A phenylalanine is the most distinctive feature of this site. It is a large aromatic side chain on a helix of the target, with a leucine, a glutamine and a glutamate close by. The target is a PF07614 domain protein from Leptospira, and the binder is a nanobody, a single antibody domain that reaches its target mainly through three loops, CDR1 to CDR3. Every structure and outcome below is computed, and no experiment has yet tested any of them.

Target sequence: MNQLPFPGNEVNSEHILYKKIDFIIENIKKNTYRTEINRELAIQFLEKPRYYLLSVHPILTFKNKIFDVHQKEIQSFIMENFNTDQMEGKDIIILDKKLTPILVGNHDGQIFLIN
Starting binder sequence: EVQLVESGGGLVQPGGSLRLSCAASGRTSSLSHMAWFRQAPGQEREFVAGIILSLDKSLYADSVRGRFTNSRDNSKNTLYLQMNSLRAEDTAVYYCAAPDKRRRTQKLFSLGSDYWGQGTLVTVSS

Computed backbone of the complex, before any changes:
Amino acid sequence: MNQLPFPGNEVNSEHILYKKIDFIIENIKKNTYRTEINRELAIQFLEKPRYYLLSVHPILTFKNKIFDVHQKEIQSFIMENFNTDQMEGKDIIILDKKLTPILVGNHDGQIFLIN
Amino acid sequence: EVQLVESGGGLVQPGGSLRLSCAASGRTSSLSHMAWFRQAPGQEREFVAGIILSLDKSLYADSVRGRFTNSRDNSKNTLYLQMNSLRAEDTAVYYCAAPDKRRRTQKLFSLGSDYWGQGTLVTVSS
């Protein structure tokens, strides 16, 4: 009933990524070069078995929430929740298991590649 | 400041294979990614395959995935497109394209790329 709108399982509160969120977000904000990618190409970057999905939504309920997600689940999440024609998306960061940011999505439906 | 030259087009039977080359010259350090596009008669130019050079990561349109493969020779600044299991609908002029990486914001593998080759014709016919 009170399911979160994100796939996978929320990681426990002691996960190391919680200590790194602010650093990750600040480094992404400093990057002035942006490469926008469509959702069909974006899912081709998600070839590993699992990823972290970080919610960066400004509403406190979702802020700083991290989910551990299977490859197929996160690919489906992108295809189902990002639509630039309707300007619909979610404010998220996708990271690999080494905590490297891969993709950033926003609520307008845009997806950006992190280089 | 960058020149792209395609080669390797020709006539091939359905089910056959062909390898295209895109040789880059000039200030090639300004390239962030390279892509193949194609244009069939009466149609708009469409993305086929591309590579992000810093990541050595290739991406493909759904219509060619599993049949086409990018590769490159770093010593020669040349991008190759290996095309297998060719079909009549693959008939088109194939273009190599690349943006200048000095752009602050860009769409990946965009028709708005800064550099384009002249094209090479691929015909798949019985």
């Amino acid at each position: 009933m009170n399911q979160l709108p994100f796939p996978g399982n929320e990681v426990n509160s002691e996960h190391i990524l919680y200590k790194k969120i602010d650093f990750i977000i600040e480094n992404i904000k400093k990057n002035t070069y942006r490469t926008e990618i469509n959702r069909e190409l974006a899912i081709q970057f998600l070839e590993k078995p699992r990823y972290y999905l970080l919610s960066v939504h400004p509403i406190l309920t979702f802020k700083n929430k991290i989910f551990d997600v299977h490859q197929k689940e996160i690919q489906s999440f992108i295809m189902e929740n990002f639509n630039t024609d309707q300007m619909e998306g979610k404010d998220i960061i996708i990271l690999d298991k080494k905590l490297t940011p891969i993709l950033v999505g926003n609520h307008d439906g845009q997806i950006f590649l992190i280089n | 400041e960058v020149q792209l030259v395609e080669s390797g087009g020709g006539l091939v039977q359905p089910g056959g294979s062909l390898r295209l080359s895109c040789a880059a010259s000039g200030r090639t350090s300004s390239l962030s990614h390279m892509a193949w596009f194609r244009q069939a008669p009466g149609q708009e130019r469409e993305f086929v395959a591309g590579i992000i050079l810093s990541l050595d990561k290739s991406l493909y349109a759904d219509s060619v995935r599993g049949r086409f493969t990018n590769s490159r020779d770093n010593s020669k600044n040349t991008l190759y497109l290996q095309m297998n299991s060719l079909r009549a609908e693959d008939t088109a002029v194939y273009y190599c394209a690349a943006p200048d990486k000095r752009r602050r914001t860009q769409k990946l593998f965009s028709l708005g790329s800064d550099y384009w080759g002249q094209g090479t014709l691929v015909t798949v016919s019985s």

Numbering runs sequentially along each chain. The phenylalanine is target Phe45. In the starting model, binder CDR2 covers it with Ile52, Lys57 and Leu59, and Lys57 also forms a salt bridge with target Glu47. Binder CDR3 lies along the target strand from Arg34 to Glu36, held largely by backbone hydrogen bonds, while its Phe109 packs against target Leu41. Each variant below changes two residues of the incumbent, the best design so far.

## Variant 1: H33N and T105S

Does combining H33N in CDR1 with T105S in CDR3 hurt the binder's predicted binding?

Result: No, it helps; predicted binding improves, and both edits carry forward. Neither His33 nor Asn33 holds a steady contact with the target, and residue 105 only grazes target Arg34 before and after. The one gain is elsewhere, a hydrogen bond from binder Arg104 to target Thr32. That may contribute, but the contacts don't show which edit matters.

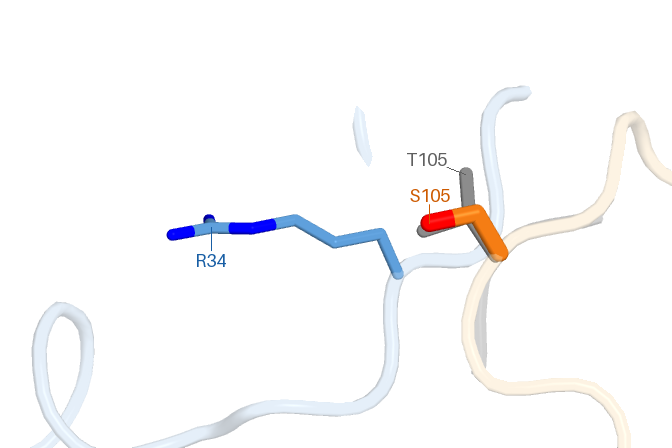
Close-up of T105S, with the old side chain in gray, the new one in orange and target Arg34 in blue. These views use one predicted model apiece and draw its polar contacts as dashes; some don't hold up in repeat predictions, and the text doesn't count them.

## Variant 2: K57R and F109D

True or false: K57R in CDR2 plus F109D in CDR3 strengthens predicted binding to the target.

Result: False; predicted binding gets much weaker, and the incumbent stays. Arg57 keeps all of Lys57's contacts: Phe45, the Gln44 backbone and the salt bridge with Glu47. Asp109 still touches target Leu41 and adds a hydrogen bond to Asn38. A likely problem is that a charged side chain suits greasy Leu41 less well than Phe109 does, though the pair is not separated here.

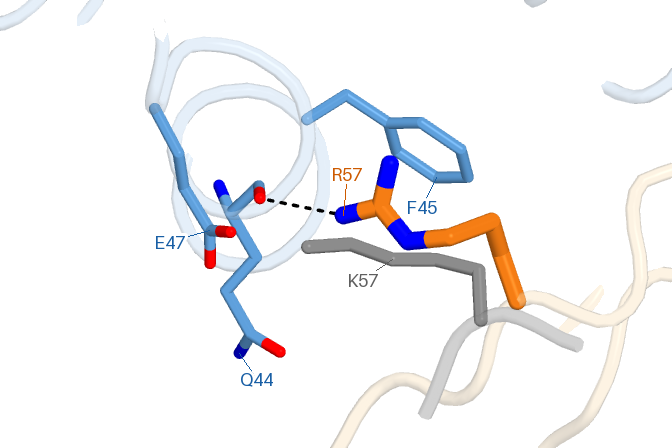
Close-up of K57R with target residues Gln44, Phe45 and Glu47.

## Variant 3: L55W and K57R

If we introduced L55W and K57R, both in CDR2, should we expect the binder to improve?

Result: No, expect a decline in predicted binding; the incumbent stays. Leu55 only brushes target Phe45, whereas Trp55 packs against Phe45, Leu113 and Asn115. Arg57 again keeps Lys57's contacts. The hydrogen bond from binder Arg104 to Thr32 disappears, which may cost something, but the contacts as a whole don't explain the decline.

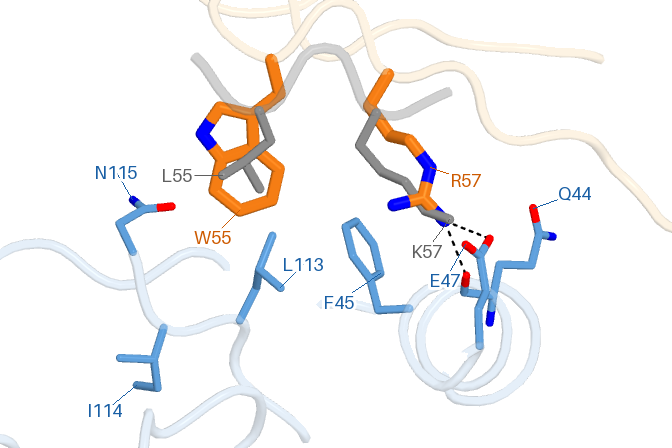
Close-up of K57R and L55W with target residues Gln44, Phe45, Glu47, Leu113, Ile114 and Asn115.

## Variant 4: L55W and R104G

Where does the variant with L55W in CDR2 and R104G in CDR3 land relative to the incumbent?

Result: Below it in predicted binding, so the incumbent stays. Trp55 gains packing on target Phe45 and Asn115. Arg104, however, packs on target Tyr33, hydrogen-bonds to Thr32 and pairs backbone to backbone with Arg34, and Gly104 keeps no steady contact. Glycine has no side chain to replace what is lost, which probably outweighs the tryptophan's gains.

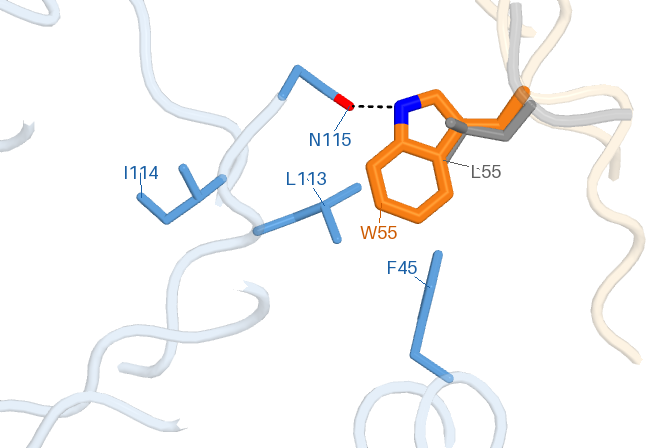
Close-up of L55W with target residues Phe45, Leu113, Ile114 and Asn115.

## Variant 5: L55H and K107Y

Does pairing L55H in CDR2 with K107Y in CDR3 hurt the binder's predicted binding?

Result: No, predicted binding is essentially unchanged, and the incumbent stays. His55 packs on target Phe45, which Leu55 only brushes. Tyr107 keeps Lys107's packing on target Glu36 and adds Asn38. Tyrosine gives up lysine's positive charge beside that glutamate, which may offset the added contact.

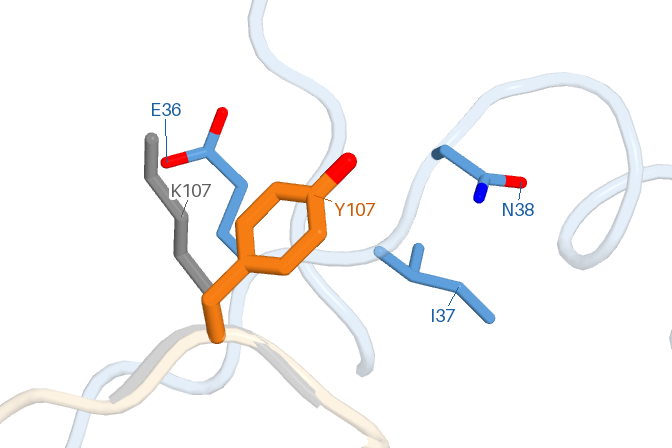
Close-up of K107Y with target residues Glu36, Ile37 and Asn38.

## Variant 6: Q106R and F109G

True or false: Q106R plus F109G, both in CDR3, strengthens predicted binding to the target.

Result: False; predicted binding gets much weaker, and the incumbent stays. Arg106 keeps the backbone pairing with target Arg34 and Glu36 but loses Gln106's packing on Thr35. Gly109 loses Phe109's contact with Leu41 altogether. The missing aromatic side chain is a plausible cause, though Q106R may share the blame.

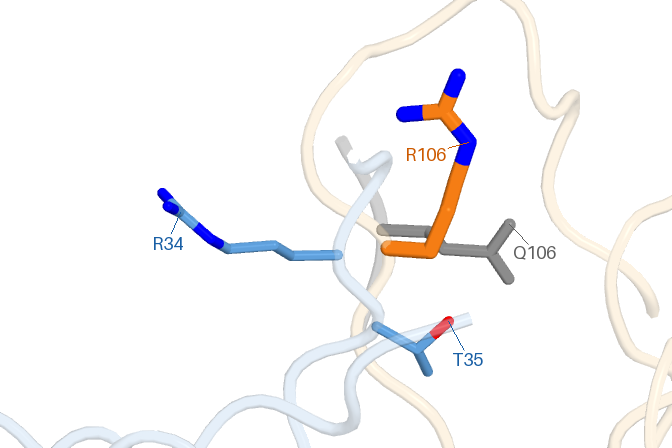
Close-up of Q106R with target residues Arg34 and Thr35.

## Variant 7: L59P and L108N

If we introduced L59P in CDR2 and L108N in CDR3, should we expect the binder to improve?

Result: No, expect no meaningful change in predicted binding; the incumbent stays. Pro59 still packs on target Gln44 and Phe45 and adds Leu41. Leu108 packs on target Thr35 and Ile37; Asn108 gives up that packing for hydrogen bonds to Thr35 and Glu36. Polar contacts may be standing in for greasy ones, while Lys57 and Arg104 lose hydrogen bonds elsewhere.

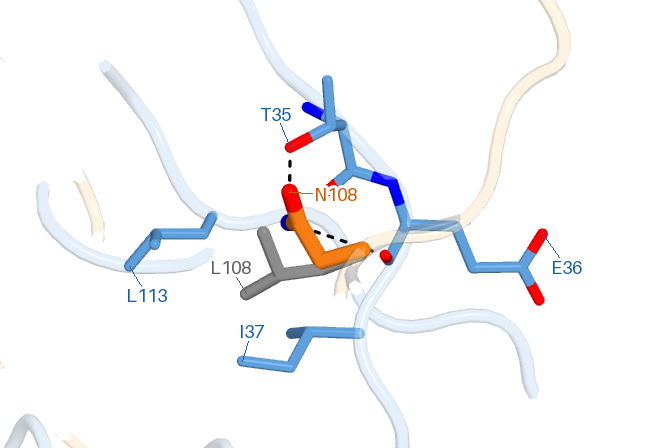
Close-up of L108N with target residues Thr35, Glu36, Ile37 and Leu113.

## Variant 8: R104Y and F109Y

Where does the variant with R104Y and F109Y, both in CDR3, land relative to the incumbent?

Result: Below it in predicted binding, so the incumbent stays. Tyr104 keeps the backbone pairing with target Arg34 but exchanges Arg104's packing on Tyr33 and hydrogen bond to Thr32 for packing on Thr32. Tyr109 keeps Leu41 and adds Ile37 and Asn38. Losing the arginine's charge and reach may matter, but the contacts don't settle it.

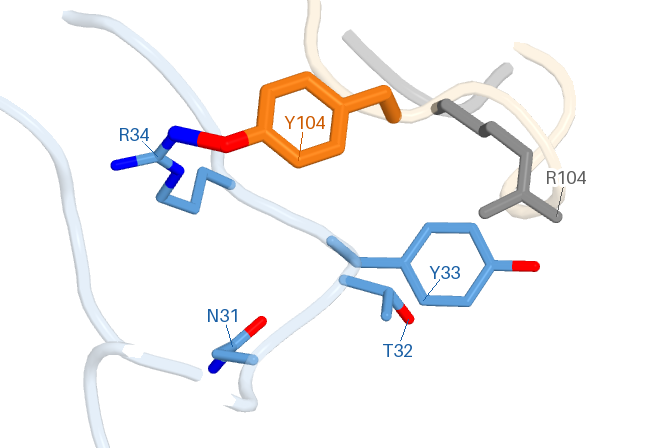
Close-up of R104Y with target residues Asn31, Thr32, Tyr33 and Arg34.

## Variant 9: K57R and L59F

Does combining K57R with L59F, both in CDR2, hurt the binder's predicted binding?

Result: Yes, it hurts predicted binding badly, and the incumbent stays. Lys57 and Leu59 both pack on target Phe45, and Lys57 also bridges to Glu47. In this variant the model can't place either new side chain reliably. Phenylalanine is bulkier than leucine and may fit poorly here, but that is only a guess.

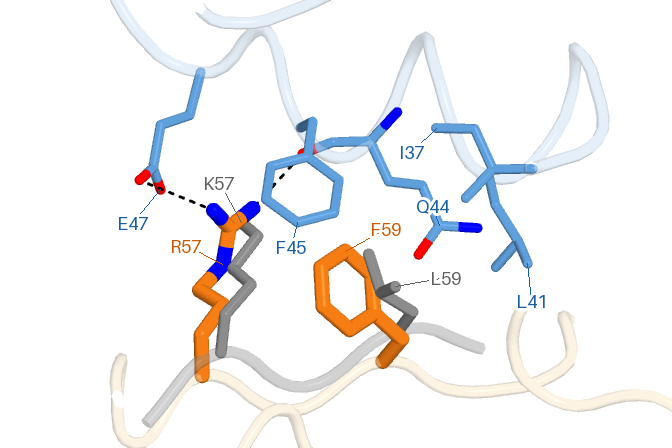
Close-up of K57R and L59F with target residues Ile37, Leu41, Gln44, Phe45 and Glu47.

## Variant 10: R102G and S105R

True or false: R102G plus S105R, both in CDR3, strengthens predicted binding to the target.

Result: False; predicted binding is essentially unchanged, and the incumbent stays. Arg102 only grazes target Tyr33, and Gly102 lets go of it. Ser105 only grazes target Arg34, while Arg105 packs on it. Those two arginines carry like charges, so repulsion may cancel the benefit of the added contact.

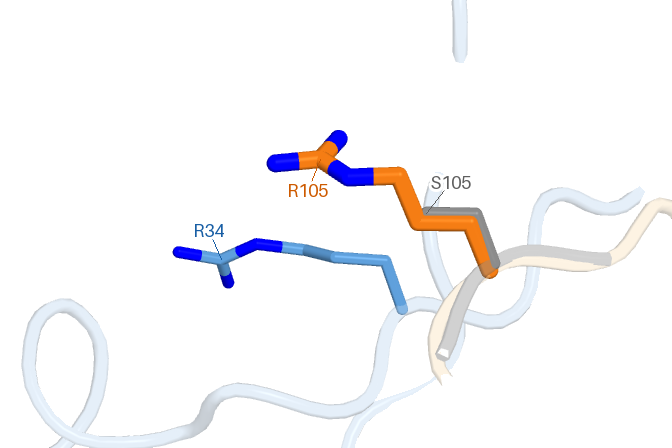
Close-up of S105R with target Arg34.

## Variant 11: I52V and L55W

If we introduced I52V and L55W, both in CDR2, should we expect the binder to improve?

Result: Yes, improvement in predicted binding is expected, and both edits carry forward. Val52 keeps Ile52's packing on target Phe45 and adds Leu113. Trp55 packs on Phe45, Ile102 and Leu113, and its side chain hydrogen-bonds to the backbone of Ile114. A broad aromatic side chain probably suits this greasy patch, even though Arg104 loses its hydrogen bond to Thr32. The share owed to each edit is unknown.

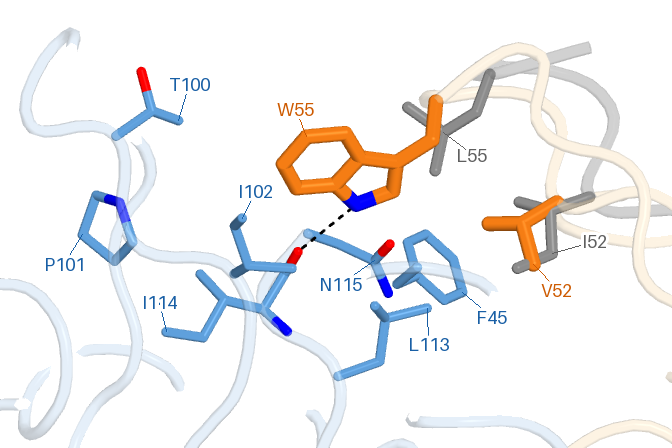
Close-up of L55W and I52V with target residues Phe45, Thr100, Pro101, Ile102, Leu113, Ile114 and Asn115.

## Variant 12: K57R and F109D

Where does the variant with K57R in CDR2 and F109D in CDR3, now built on the new incumbent, land?

Result: Far below it in predicted binding, so the incumbent stays. Arg57 keeps target Phe45 and the salt bridge with Glu47 but loses the hydrogen bond to the Gln44 backbone. Asp109 drops Phe109's packing on Leu41 and only grazes Asn38. Putting a charge in place of a greasy ring again looks costly, with K57R possibly adding to it.

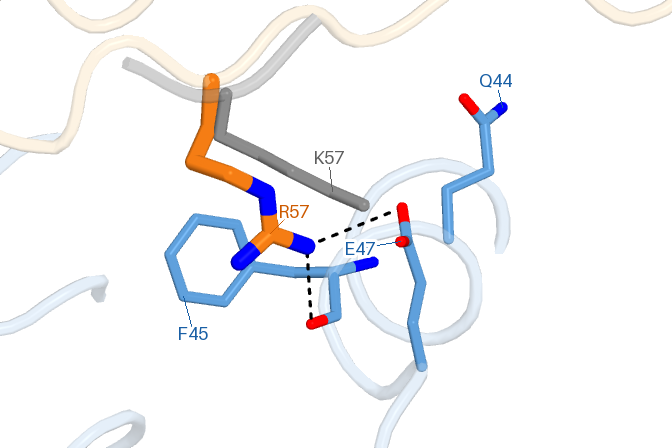
Close-up of K57R with target residues Gln44, Phe45 and Glu47.

## Variant 13: S32A and R104G

Does pairing S32A in CDR1 with R104G in CDR3 hurt the binder's predicted binding?

Result: Yes, it hurts predicted binding, and the incumbent stays. Ser32 has no steady contact, while Ala32 packs on target Tyr33. Arg104 packs on that same tyrosine and pairs with the Arg34 backbone; Gly104 only grazes the area. The small alanine probably can't make up for the missing arginine side chain.

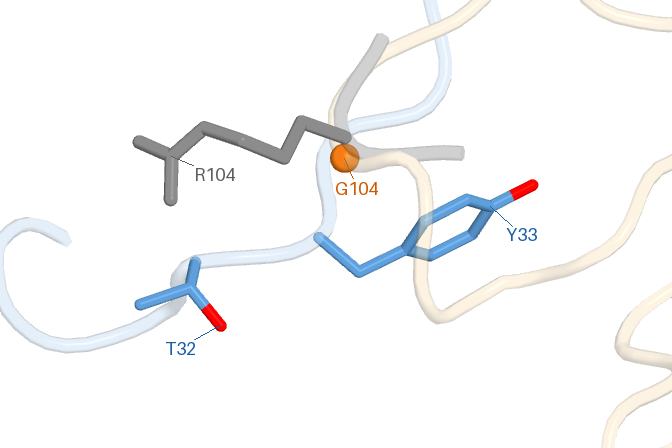
Close-up of R104G with target residues Thr32 and Tyr33.

## Variant 14: K57R and K101S

True or false: K57R in CDR2 plus K101S in CDR3 strengthens predicted binding to the target.

Result: False; predicted binding gets much weaker, and the incumbent stays. Arg57 still packs on target Phe45 but loses both the Gln44 hydrogen bond and the Glu47 salt bridge. Residue 101 grazes target Tyr33 before and after. The lost charge pairing is a plausible cause, but K101S also removes a positive charge, so the blame stays shared.

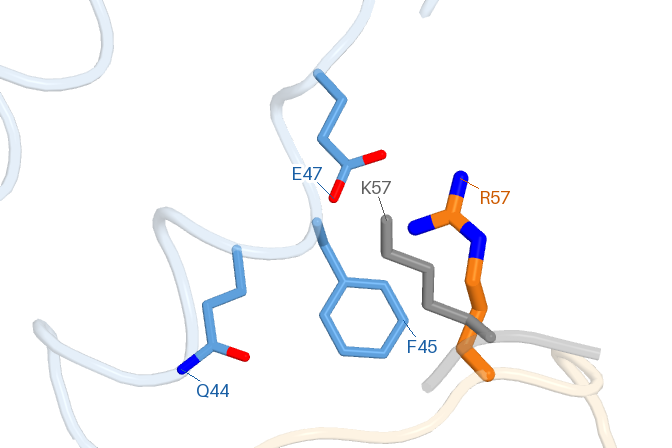
Close-up of K57R with target residues Gln44, Phe45 and Glu47.

## Variant 15: K101S and K107R

If we introduced K101S and K107R, both in CDR3, should we expect the binder to improve?

Result: No, expect a steep decline in predicted binding; the incumbent stays. Ser101 grazes target Tyr33 just as Lys101 does. Lys107 packs on target Glu36, but Arg107 finds no steady contact, although it carries the same charge. That loss may contribute, yet it seems small beside the size of the drop.

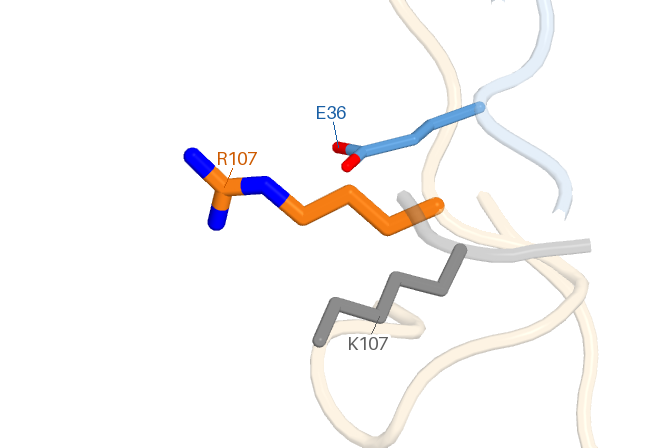
Close-up of K107R with target Glu36.

## Variant 16: R104G and K107R

Where does the variant with R104G and K107R, both in CDR3, land relative to the incumbent?

Result: Below it in predicted binding, so the incumbent stays. This time Arg107 keeps Lys107's packing on target Glu36. Gly104 loses the backbone pairing with Arg34 and most of the contact with Tyr33, while neighboring Ser105 picks up contacts with Arg34. The missing arginine side chain is the likelier cause.

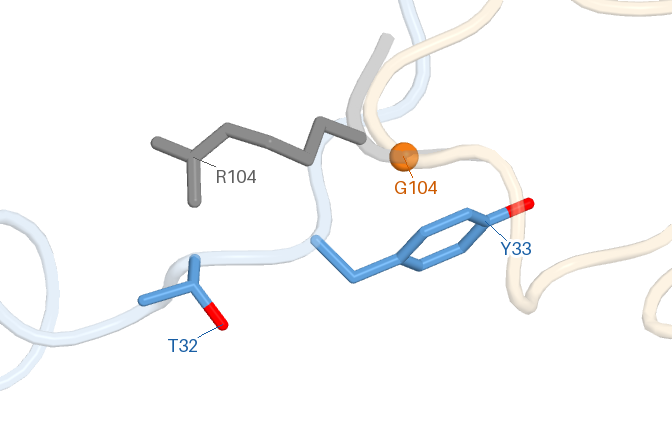
Close-up of R104G with target residues Thr32 and Tyr33.

## Variant 17: L59Y and R104K

Does combining L59Y in CDR2 with R104K in CDR3 hurt the binder's predicted binding?

Result: Yes, it hurts predicted binding badly, and the incumbent stays. Leu59 packs on target Leu41, Gln44 and Phe45, and Arg104 packs on Tyr33 and pairs with Arg34. The model gives neither replacement a dependable position. Tyrosine is larger and more polar than leucine, which may not suit this spot, but R104K could matter as well.

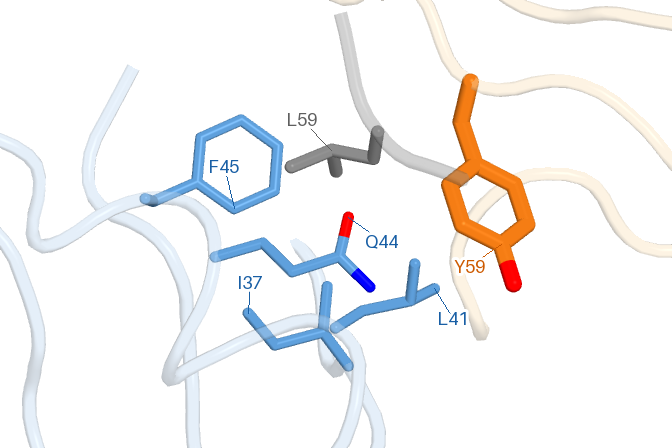
Close-up of L59Y with target residues Ile37, Leu41, Gln44 and Phe45.

## Variant 18: V52I and S105T

True or false: V52I in CDR2 plus S105T in CDR3 strengthens predicted binding to the target.

Result: False; predicted binding gets much weaker, and the incumbent stays. Ile52 packs on target Phe45 and Leu113 just as Val52 does, and Thr105 still only grazes Arg34. The losses fall nearby: Trp55 lets go of Leu113 and the Ile114 backbone, and Ser54 loses a hydrogen bond to Asn115. Isoleucine's extra bulk may disturb Trp55, though S105T is not ruled out.

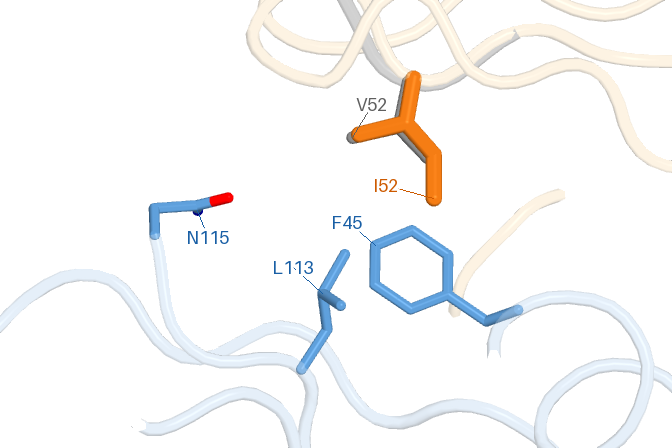
Close-up of V52I with target residues Phe45, Leu113 and Asn115.

## The best design

The overall best is the incumbent set by I52V and L55W, which also carries H33N and T105S. It is predicted to bind far better than the starting design, with moderate confidence in its modelled interface.

Final binder sequence: EVQLVESGGGLVQPGGSLRLSCAASGRTSSLSNMAWFRQAPGQEREFVAGIVLSWDKSLYADSVRGRFTNSRDNSKNTLYLQMNSLRAEDTAVYYCAAPDKRRRSQKLFSLGSDYWGQGTLVTVSS

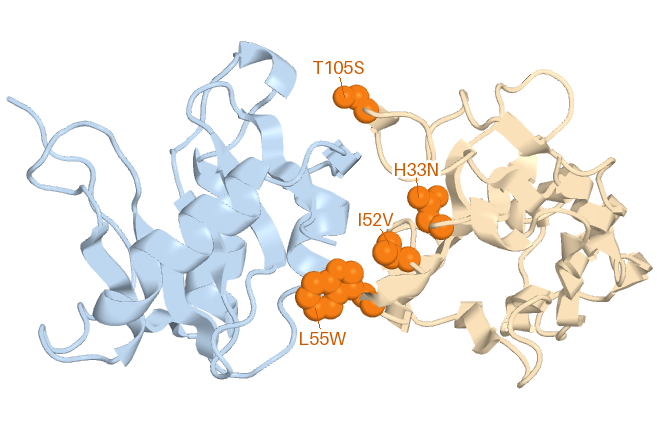
The whole final complex, with the target in pale blue, the binder in pale orange and the side chains that differ from the start as orange spheres.

## What this target wants from a binder

The predictions favor a greasy, well-filled CDR2 over target Phe45 and Leu113. Tryptophan at 55 does well beside valine at 52, but falls short when paired with K57R or R104G, so it is no guarantee alone. Leucine at 59 is the safe choice: phenylalanine and tyrosine appear only in variants that fall far behind, while proline is tolerated alongside L108N.

Position 57 favors lysine, facing target Glu47. Arginine has the same charge, yet every variant containing it does worse, always with a second edit present.

In CDR3, the predictions favor arginine at 104, near target Tyr33; glycine, tyrosine and lysine all appear in weaker variants. Position 109 favors phenylalanine against Leu41, and aspartate and glycine there accompany large losses. Lysine at 107 suits Glu36, with tyrosine a possible substitute. The backbone pairing along target residues 34 to 36 is worth preserving, though keeping it doesn't rescue a variant by itself.

What to avoid, then, is charge against Leu41, loss of the side chain at 104, and bulky rings at 59. Because every variant changes two residues, these remain leanings rather than rules for any single position.